# Shaping a nanobody against a PadR domain

A phenylalanine on a helix marks this site on the N-terminal domain of a PadR transcription regulator from Bacillota. A tyrosine sits a turn away, with threonines and arginines farther along.

Target sequence: MAVKHLFLAILSKQAMHGYELKTCFEKLVSEQWTLNFGQVYTTLTRLERDGLVLSEEIKQEEKPDKKVYRITEEGLRQLKNWLEQEADWNVFGDELSFQLAALEFIDREKAKHLLEKRRVYLINLIAELVAKKNQIKDEGSLTSWIFERNIMKAEADLKWIELYMKNRN

Starting nanobody: EVQLVESGGGLVQPGGSLRLSCAASDYSSRLLFMGWYRQAPGKGREFVAAIDDGGYTDYADSVKGRFTISRDNSKNTVYLQMNSLRAEDTAVYYCAALGEDSVDDDYWGQGTQVTVSS

Computed backbone of the complex, before any changes:
Amino acid sequence: MAVKHLFLAILSKQAMHGYELKTCFEKLVSEQWTLNFGQVYTTLTRLERDGLVLSEEIKQEEKPDKKVYRITEEGLRQLKNWLEQEADWNVFGDELSFQLAALEFIDREKAKHLLEKRRVYLINLIAELVAKKNQIKDEGSLTSWIFERNIMKAEADLKWIELYMKNRN
Amino acid sequence: EVQLVESGGGLVQPGGSLRLSCAASDYSSRLLFMGWYRQAPGKGREFVAAIDDGGYTDYADSVKGRFTISRDNSKNTVYLQMNSLRAEDTAVYYCAALGEDSVDDDYWGQGTQVTVSS
Repeated sequence: MAVKHLFLAILSKQAMHGYELKTCFEKLVSEQWTLNFGQVYTTLTRLERDGLVLSEEIKQEEKPDKKVYRITEEGLRQLKNWLEQEADWNVFGDELSFQLAALEFIDREKAKHLLEKRRVYLINLIAELVAKKNQIKDEGSLTSWIFERNIMKAEADLKWIELYMKNRN
Repeated sequence: EVQLVESGGGLVQPGGSLRLSCAASDYSSRLLFMGWYRQAPGKGREFVAAIDDGGYTDYADSVKGRFTISRDNSKNTVYLQMNSLRAEDTAVYYCAALGEDSVDDDYWGQGTQVTVSS
């Protein structure tokens, strides 16, 4: 889902070969997400099948010819529509909430064990996220703020788990 | 439909070298990339190396500096030079490719066995 739309966003500024697109994508996410050629070219062939991009061959000296991909008018429309969508919100919007609901019904001791395992996981995740955020050179960058957002979410989940464990009996 | 035929596998001592090749036959359109995956007994298939239609390469971290992927001028034959082989490189090596006319389907070879053992 997100790879398709980020490809359209990159291609909306410049037509490019798949390797260049891979490089731009990885820079856009500060290398926190890398793609292999299978992921890149499968996404591009799907976009071309769906009429969202077009390709043309460019001759190269002493190298194989390469395909350059360009966004279409329909691709631009779909990118615009995606950028204008509001994300849905759901009270049971994560897998942990469904797992806990099931285990509290089936076996309350296993629910307690799941909560403790998740608590330990979140403590370690917060430490990892803080360490990774500290490696980001530009503290004002979107990527740095995305790490901060995820730290805040993990801290909120940890606080929730501790309160629930204390009050559930 | 594309047929991928691997060759060059075999038995080699640790620290030795092998060169795998993969030829694509019966292909009338462009291959967007060709590459190698491997599968050790009891494990999932893992990426090794790939080269795209523009000649750019990508490698798994576990093989960087030891393996080199290349493609001849025909674009339809790929080679994997494997140096400094280790026991953990023992696996069946599969050639894979994606055609420009393919939707959602990679082409796969039958695999060639590489065994690194003293």

All structures here are computed, and every outcome is a prediction about the modelled interface, not a measurement. Residues are numbered sequentially along each chain, without an antibody numbering scheme.

At the start, the nanobody's CDR1 and CDR2 loops gather around the target's Phe37 and Tyr41, while CDR3 reaches its Arg46 and Arg49. Every swap is in the nanobody, and each variant is compared with the baseline, the best design so far.

## 1. What does D104P do in CDR3?

The swap is predicted to be neutral, so the baseline stays. Proline gives up the aspartate's salt bridges to the target's Arg46 and Arg49 and only grazes Thr42 and Arg46. New contacts may compensate: the binder's Glu100 gains a backbone hydrogen bond with target Arg49, and its Val103 meets target Thr42.

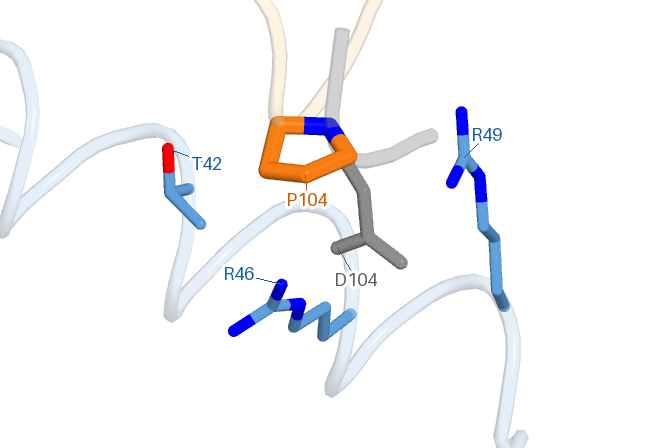
D104P beside target Thr42, Arg46 and Arg49, with the old side chain gray, the new one orange and the target's residues blue. The close-ups each come from a single predicted structure, whose polar contacts are dashed; some don't hold up in repeat predictions, and the text doesn't count them.

## 2. What if G54A in CDR2 joins D104P and D106L in CDR3?

The trio is predicted to be beneficial and becomes the baseline. Ala54 rests against the target's His17, which glycine only brushed, while Pro104 and Leu106 make no lasting contact. The binder's Phe47 and Leu98 gain packing on target Asn36 and Thr42, respectively, and its Asp58 hydrogen-bonds to the target's Phe37 backbone. A snugger fit is plausible, but no single swap can take the credit.

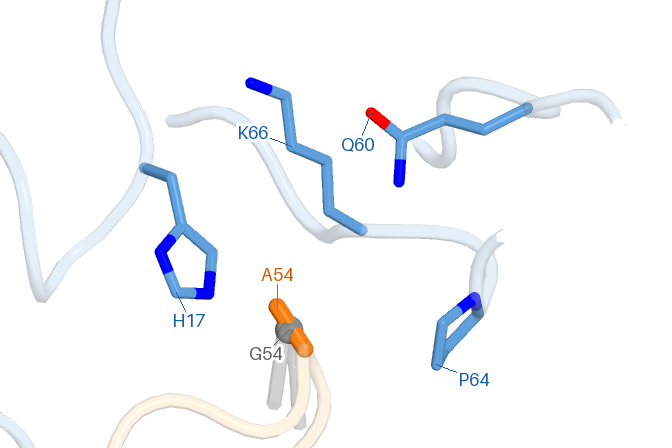
G54A with target His17, Gln60, Pro64 and Lys66.

## 3. How does V103D fare in CDR3?

It is predicted to be beneficial and is carried forward. Valine has no stable contact in the baseline, and aspartate only skims the target's Thr45, so the contacts do not explain the gain.

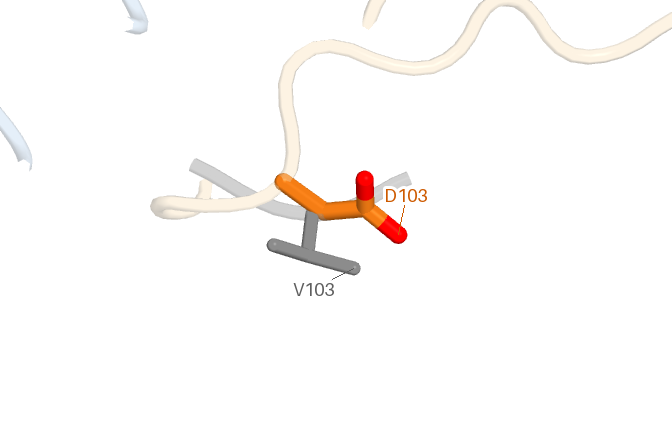
V103D, with no target residue close enough to draw.

## 4. What follows from D58N in CDR2 with L98M and P104D in CDR3?

This variant is predicted to be strongly deleterious. Uncharged Asn58 keeps the hydrogen bond to the target's Phe37 backbone but loses the salt bridge Asp58 now makes with target Lys22. Met98 packs much as leucine does, and Asp104 restores the bridges to target Arg46 and Arg49. The lost Lys22 pairing is a suspect, though not isolated.

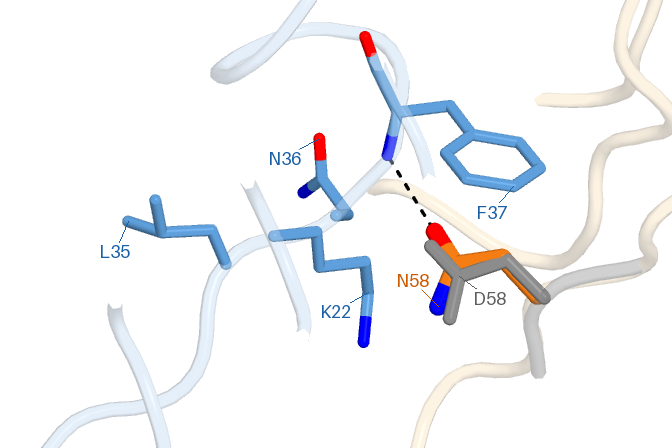
D58N with target Lys22, Leu35, Asn36 and Phe37.

## 5. What about R30L and F33L in CDR1, plus L98R in CDR3?

The set is predicted to be strongly deleterious, and no reliable binding pose emerges. In the baseline, Arg30 pairs with the target's Glu57, Phe33 covers its Phe37, Gly38 and Tyr41, and Leu98 lies on its Tyr41 and Thr42. Removing a charge partner, shrinking a ring or charging a packing position could each be responsible.

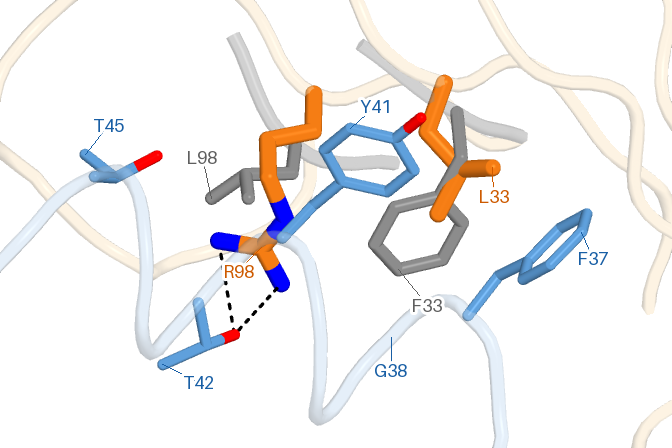
F33L and L98R with target Phe37, Gly38, Tyr41, Thr42 and Thr45.

## 6. How do F33V in CDR1 and A54H and D58W in CDR2 combine?

Together they are predicted to be strongly deleterious, and the nanobody cannot be placed with confidence. Valine offers less surface to the target's Phe37 and Tyr41, histidine adds bulk beside its His17, and tryptophan cannot form a salt bridge with its Lys22. Which matters most is unknown.

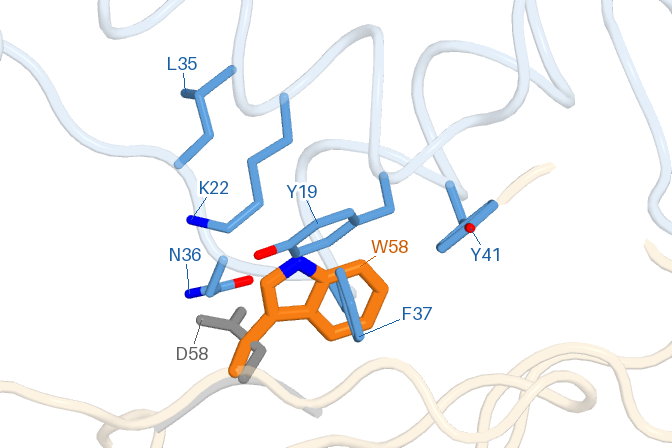
D58W laid onto the earlier design's pose, with target Tyr19, Lys22, Leu35, Asn36, Phe37 and Tyr41.

## 7. What does L98Y change in CDR3?

Tyrosine is predicted to be deleterious here. It keeps the packing on the target's Tyr41 and Thr42 and adds a hydrogen bond to Thr45, and binder Asp103 gains a bridge to target Arg46. However, binder Asp58 loses its salt bridge and hydrogen bond, binder Phe47 leaves target Asn36, and binder Glu100 nears the like-charged target Glu48. The larger ring may shift the whole nanobody.

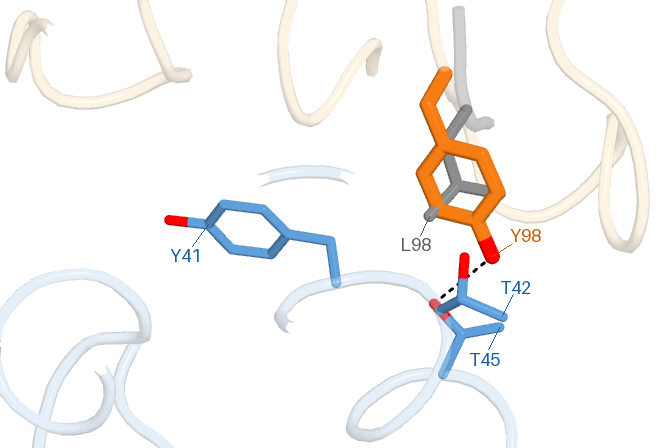
L98Y with target Tyr41, Thr42 and Thr45.

## 8. What happens with D52A in CDR2?

The swap is predicted to be strongly deleterious, leaving the pose uncertain. Asp52 sits against the target's Phe37 and Tyr41 and hydrogen-bonds to the tyrosine. Alanine's methyl group cannot make that bond and fills less space, which may explain the loss.

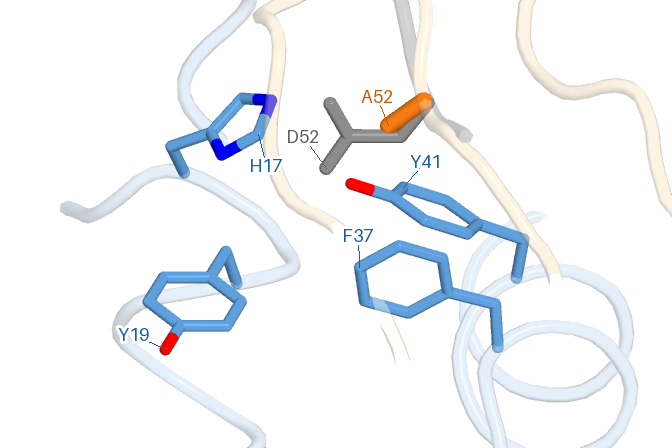
D52A laid onto the earlier design's pose, with target His17, Tyr19, Phe37 and Tyr41.

## 9. And D58E in CDR2 with S102D and P104Q in CDR3?

These swaps are predicted to be strongly deleterious. Glu58 retains the charge and the bond to the target's Phe37 backbone, yet misses target Lys22, suggesting that length matters too. Asp102 remains marginal, and binder Leu98 loses target Thr42. Gln104 gains a hydrogen bond to target Arg46, which does not rescue the combination.

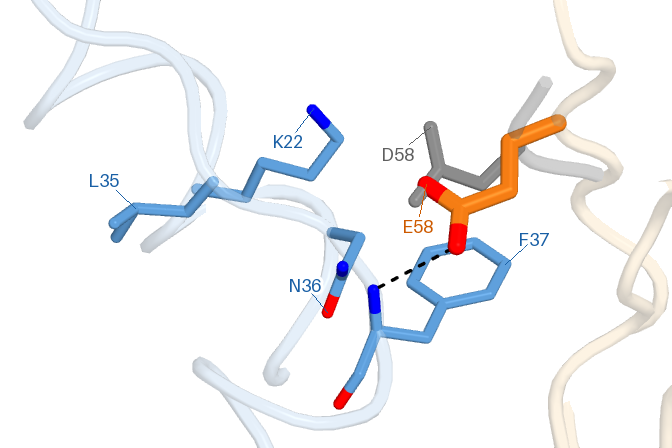
D58E with target Lys22, Leu35, Asn36 and Phe37.

## 10. How does D52Y fare in CDR2?

It is predicted to be strongly deleterious, with no dependable pose. Tyrosine can hydrogen-bond, but its hydroxyl lies much farther out than aspartate's carboxylate. The ring probably fits poorly against the target's Phe37 and Tyr41.

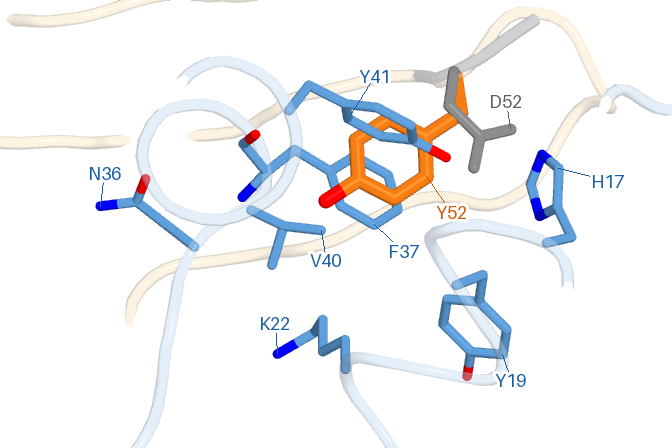
D52Y laid onto the earlier design's pose, with target His17, Tyr19, Lys22, Asn36, Phe37, Val40 and Tyr41.

## 11. What comes of L32D and F33M in CDR1 with D52E in CDR2?

The result is predicted to be strongly deleterious. Glu52 keeps the hydrogen bond to the target's Tyr41 and adds one to His17, while Asp32 gains a salt bridge to target Lys67. Yet neither Asp32 nor Met33 packs on Tyr41 as the old residues do, and binder Asp58 loses target Lys22. New polar contacts seem a poor exchange for these losses.

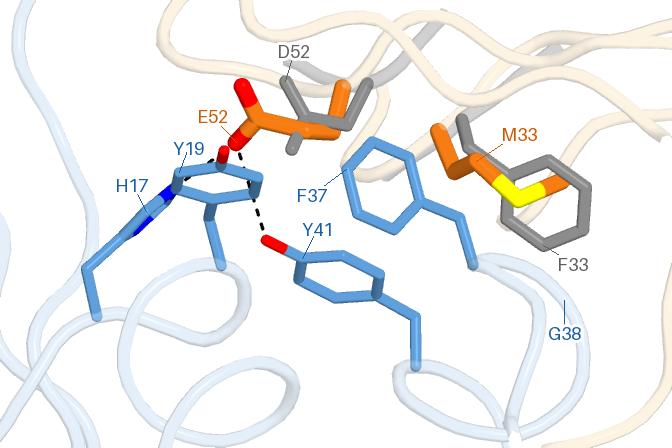
D52E and F33M with target His17, Tyr19, Phe37, Gly38 and Tyr41.

## 12. What does D52F do in CDR2?

Phenylalanine is predicted to be strongly deleterious, and the model settles on no clear pose. A ring might seem suited to the target's Phe37 and Tyr41, but it removes the hydrogen bond to Tyr41. With alanine and tyrosine also disfavored, this spot appears to need a compact, well-placed acceptor.

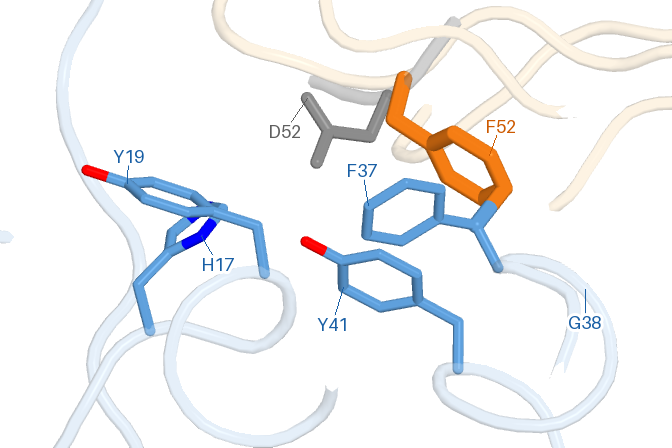
D52F with target His17, Tyr19, Phe37, Gly38 and Tyr41.

## 13. How do L98V and L106F work together in CDR3?

The pair is predicted to be strongly deleterious. The shorter Val98 keeps the target's Tyr41 but no longer reaches Thr42. Phe106 adds target Gly38 to the Thr42 contact that Leu106 makes in this baseline. Binder Asp58 also loses its hydrogen bond to the target's Phe37 backbone, so redistributing bulk may disturb the fit some distance away.

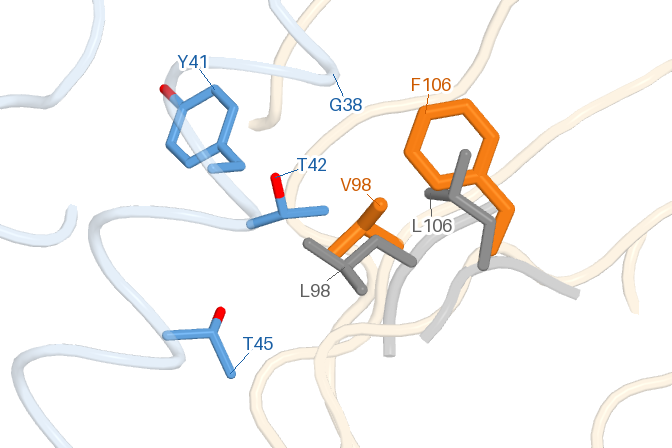
L98V and L106F with target Gly38, Tyr41, Thr42 and Thr45.

## 14. What about D58V in CDR2 with E100D and L106E in CDR3?

This combination is predicted to be strongly deleterious and yields no trustworthy pose. Valine lacks the carboxylate that links position 58 to the target's Lys22 and Phe37 backbone. Asp100 shortens the side chain that reaches target Lys67, and Glu106 puts charge where leucine packs on target Thr42. Any of these could contribute.

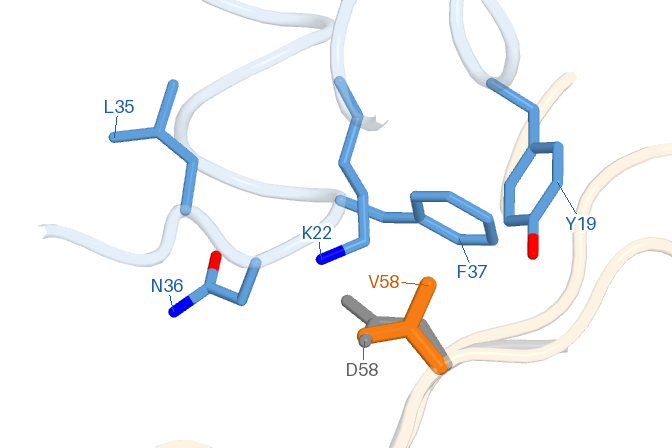
D58V laid onto the earlier design's pose, with target Tyr19, Lys22, Leu35, Asn36 and Phe37.

## 15. What follows from D53E in CDR2 and S102G in CDR3?

The two are predicted to be beneficial and enter the baseline. Glu53 keeps aspartate's hydrogen bond to the target's His17 and adds one to the Lys67 backbone. Gly102, like serine, only grazes target Thr45 and Arg49, and binder Leu32 loses its packing on target Tyr41. Glutamate's extra reach is a plausible cause, though glycine may also help the loop.

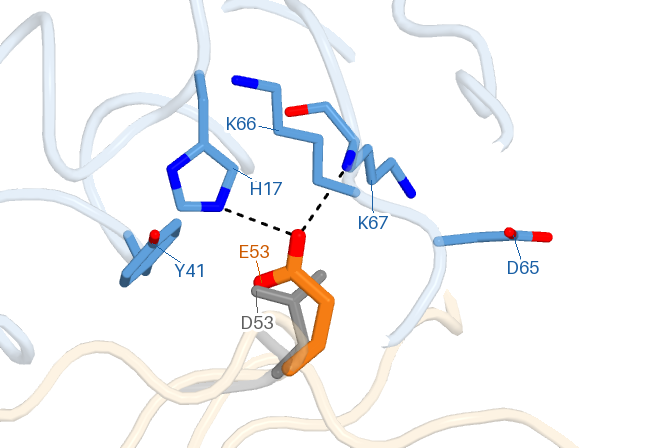
D53E with target His17, Tyr41, Asp65, Lys66 and Lys67.

## 16. How do Y56E in CDR2 and P104N in CDR3 fare?

They are predicted to be deleterious. Tyr56 spans the target's His17, Tyr19 and Phe37, whereas glutamate keeps only Tyr19. Pro104 rests on target Thr45 and Arg46 in this baseline, but asparagine hardly reaches Thr45. Binder Leu32 regains target Tyr41, while binder Glu100 loses packing on target Lys67. Thinner packing overall is the likely cost.

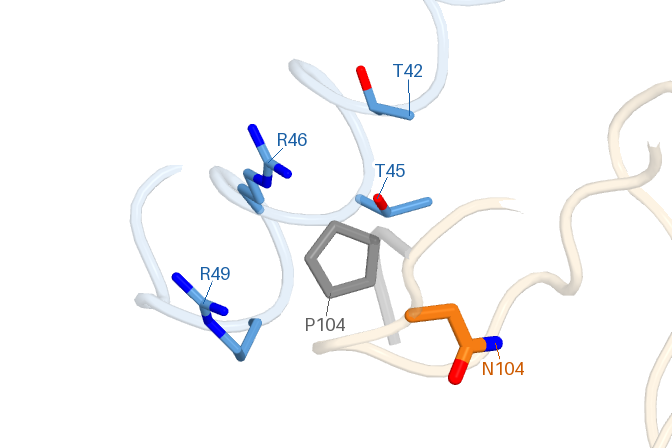
P104N with target Thr42, Thr45, Arg46 and Arg49.

## 17. What happens with D52T in CDR2 plus L98F and G102Q in CDR3?

The variant is predicted to be strongly deleterious, with its placement unresolved. Threonine replaces the carboxylate that bonds to the target's Tyr41, phenylalanine enlarges the side chain against its Tyr41 and Thr42, and glutamine adds bulk near its Thr45 and Arg49. Earlier single swaps cast suspicion on positions 52 and 98, without settling the cause.

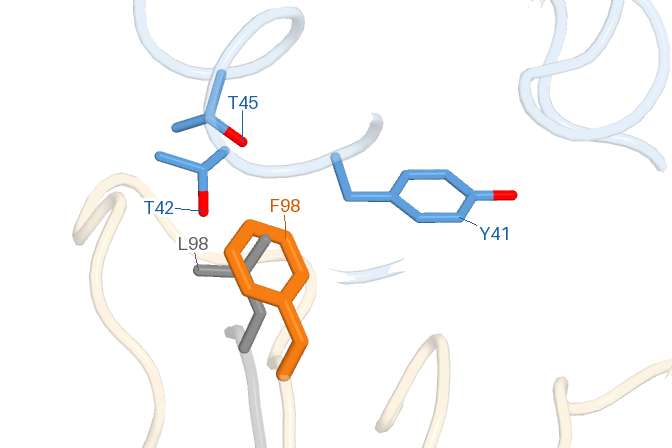
L98F with target Tyr41, Thr42 and Thr45.

## What does this target want from a binder?

Variant 15 is the best overall, carrying D53E, G54A, S102G, V103D, P104 in place of aspartate (D104P) and D106L. It is predicted to be much better than the starting nanobody, with moderate confidence in its interface.

Final sequence: EVQLVESGGGLVQPGGSLRLSCAASDYSSRLLFMGWYRQAPGKGREFVAAIDEAGYTDYADSVKGRFTISRDNSKNTVYLQMNSLRAEDTAVYYCAALGEDGDPDLYWGQGTQVTVSS

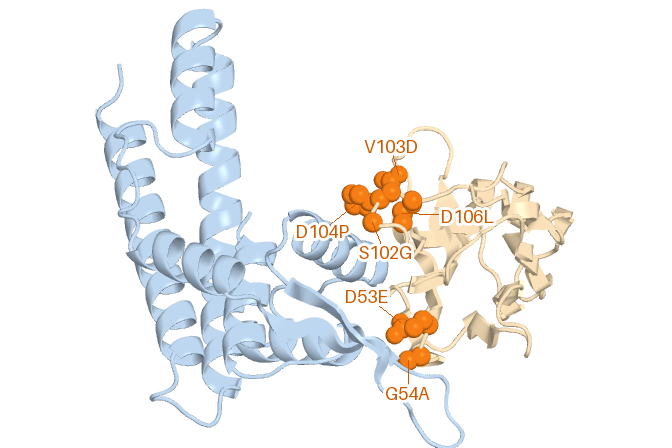
The final complex, with the target pale blue, the binder pale orange and side chains that differ from the start as orange spheres.

The predictions favor a close fit around the target's Phe37 and Tyr41. The clearest preference is for the binder's Asp52, a short acid that hydrogen-bonds to Tyr41. They also favor aspartate at binder position 58, linking target Lys22 and the Phe37 backbone, although it is only ever replaced alongside other swaps.

Nearby, the favored binder keeps aromatic rings at 33 and 56, and a medium-sized hydrophobic leucine at 98 against target Tyr41 and Thr42. Its Glu53 and small Ala54 meet target His17, while its Arg30 and Glu100 pair with target Glu57 and Lys67, respectively. Apart from the preference for leucine over tyrosine at 98, support for these choices comes from combined swaps. The binder's stretch from 102 to 104 is more tolerant, and salt bridges from 104 to the target's arginines appear dispensable.

The predictions argue against replacing the binder's Asp52, putting a ring at 98, or adding peripheral polar contacts at the expense of the fit around the target's Phe37 and Tyr41.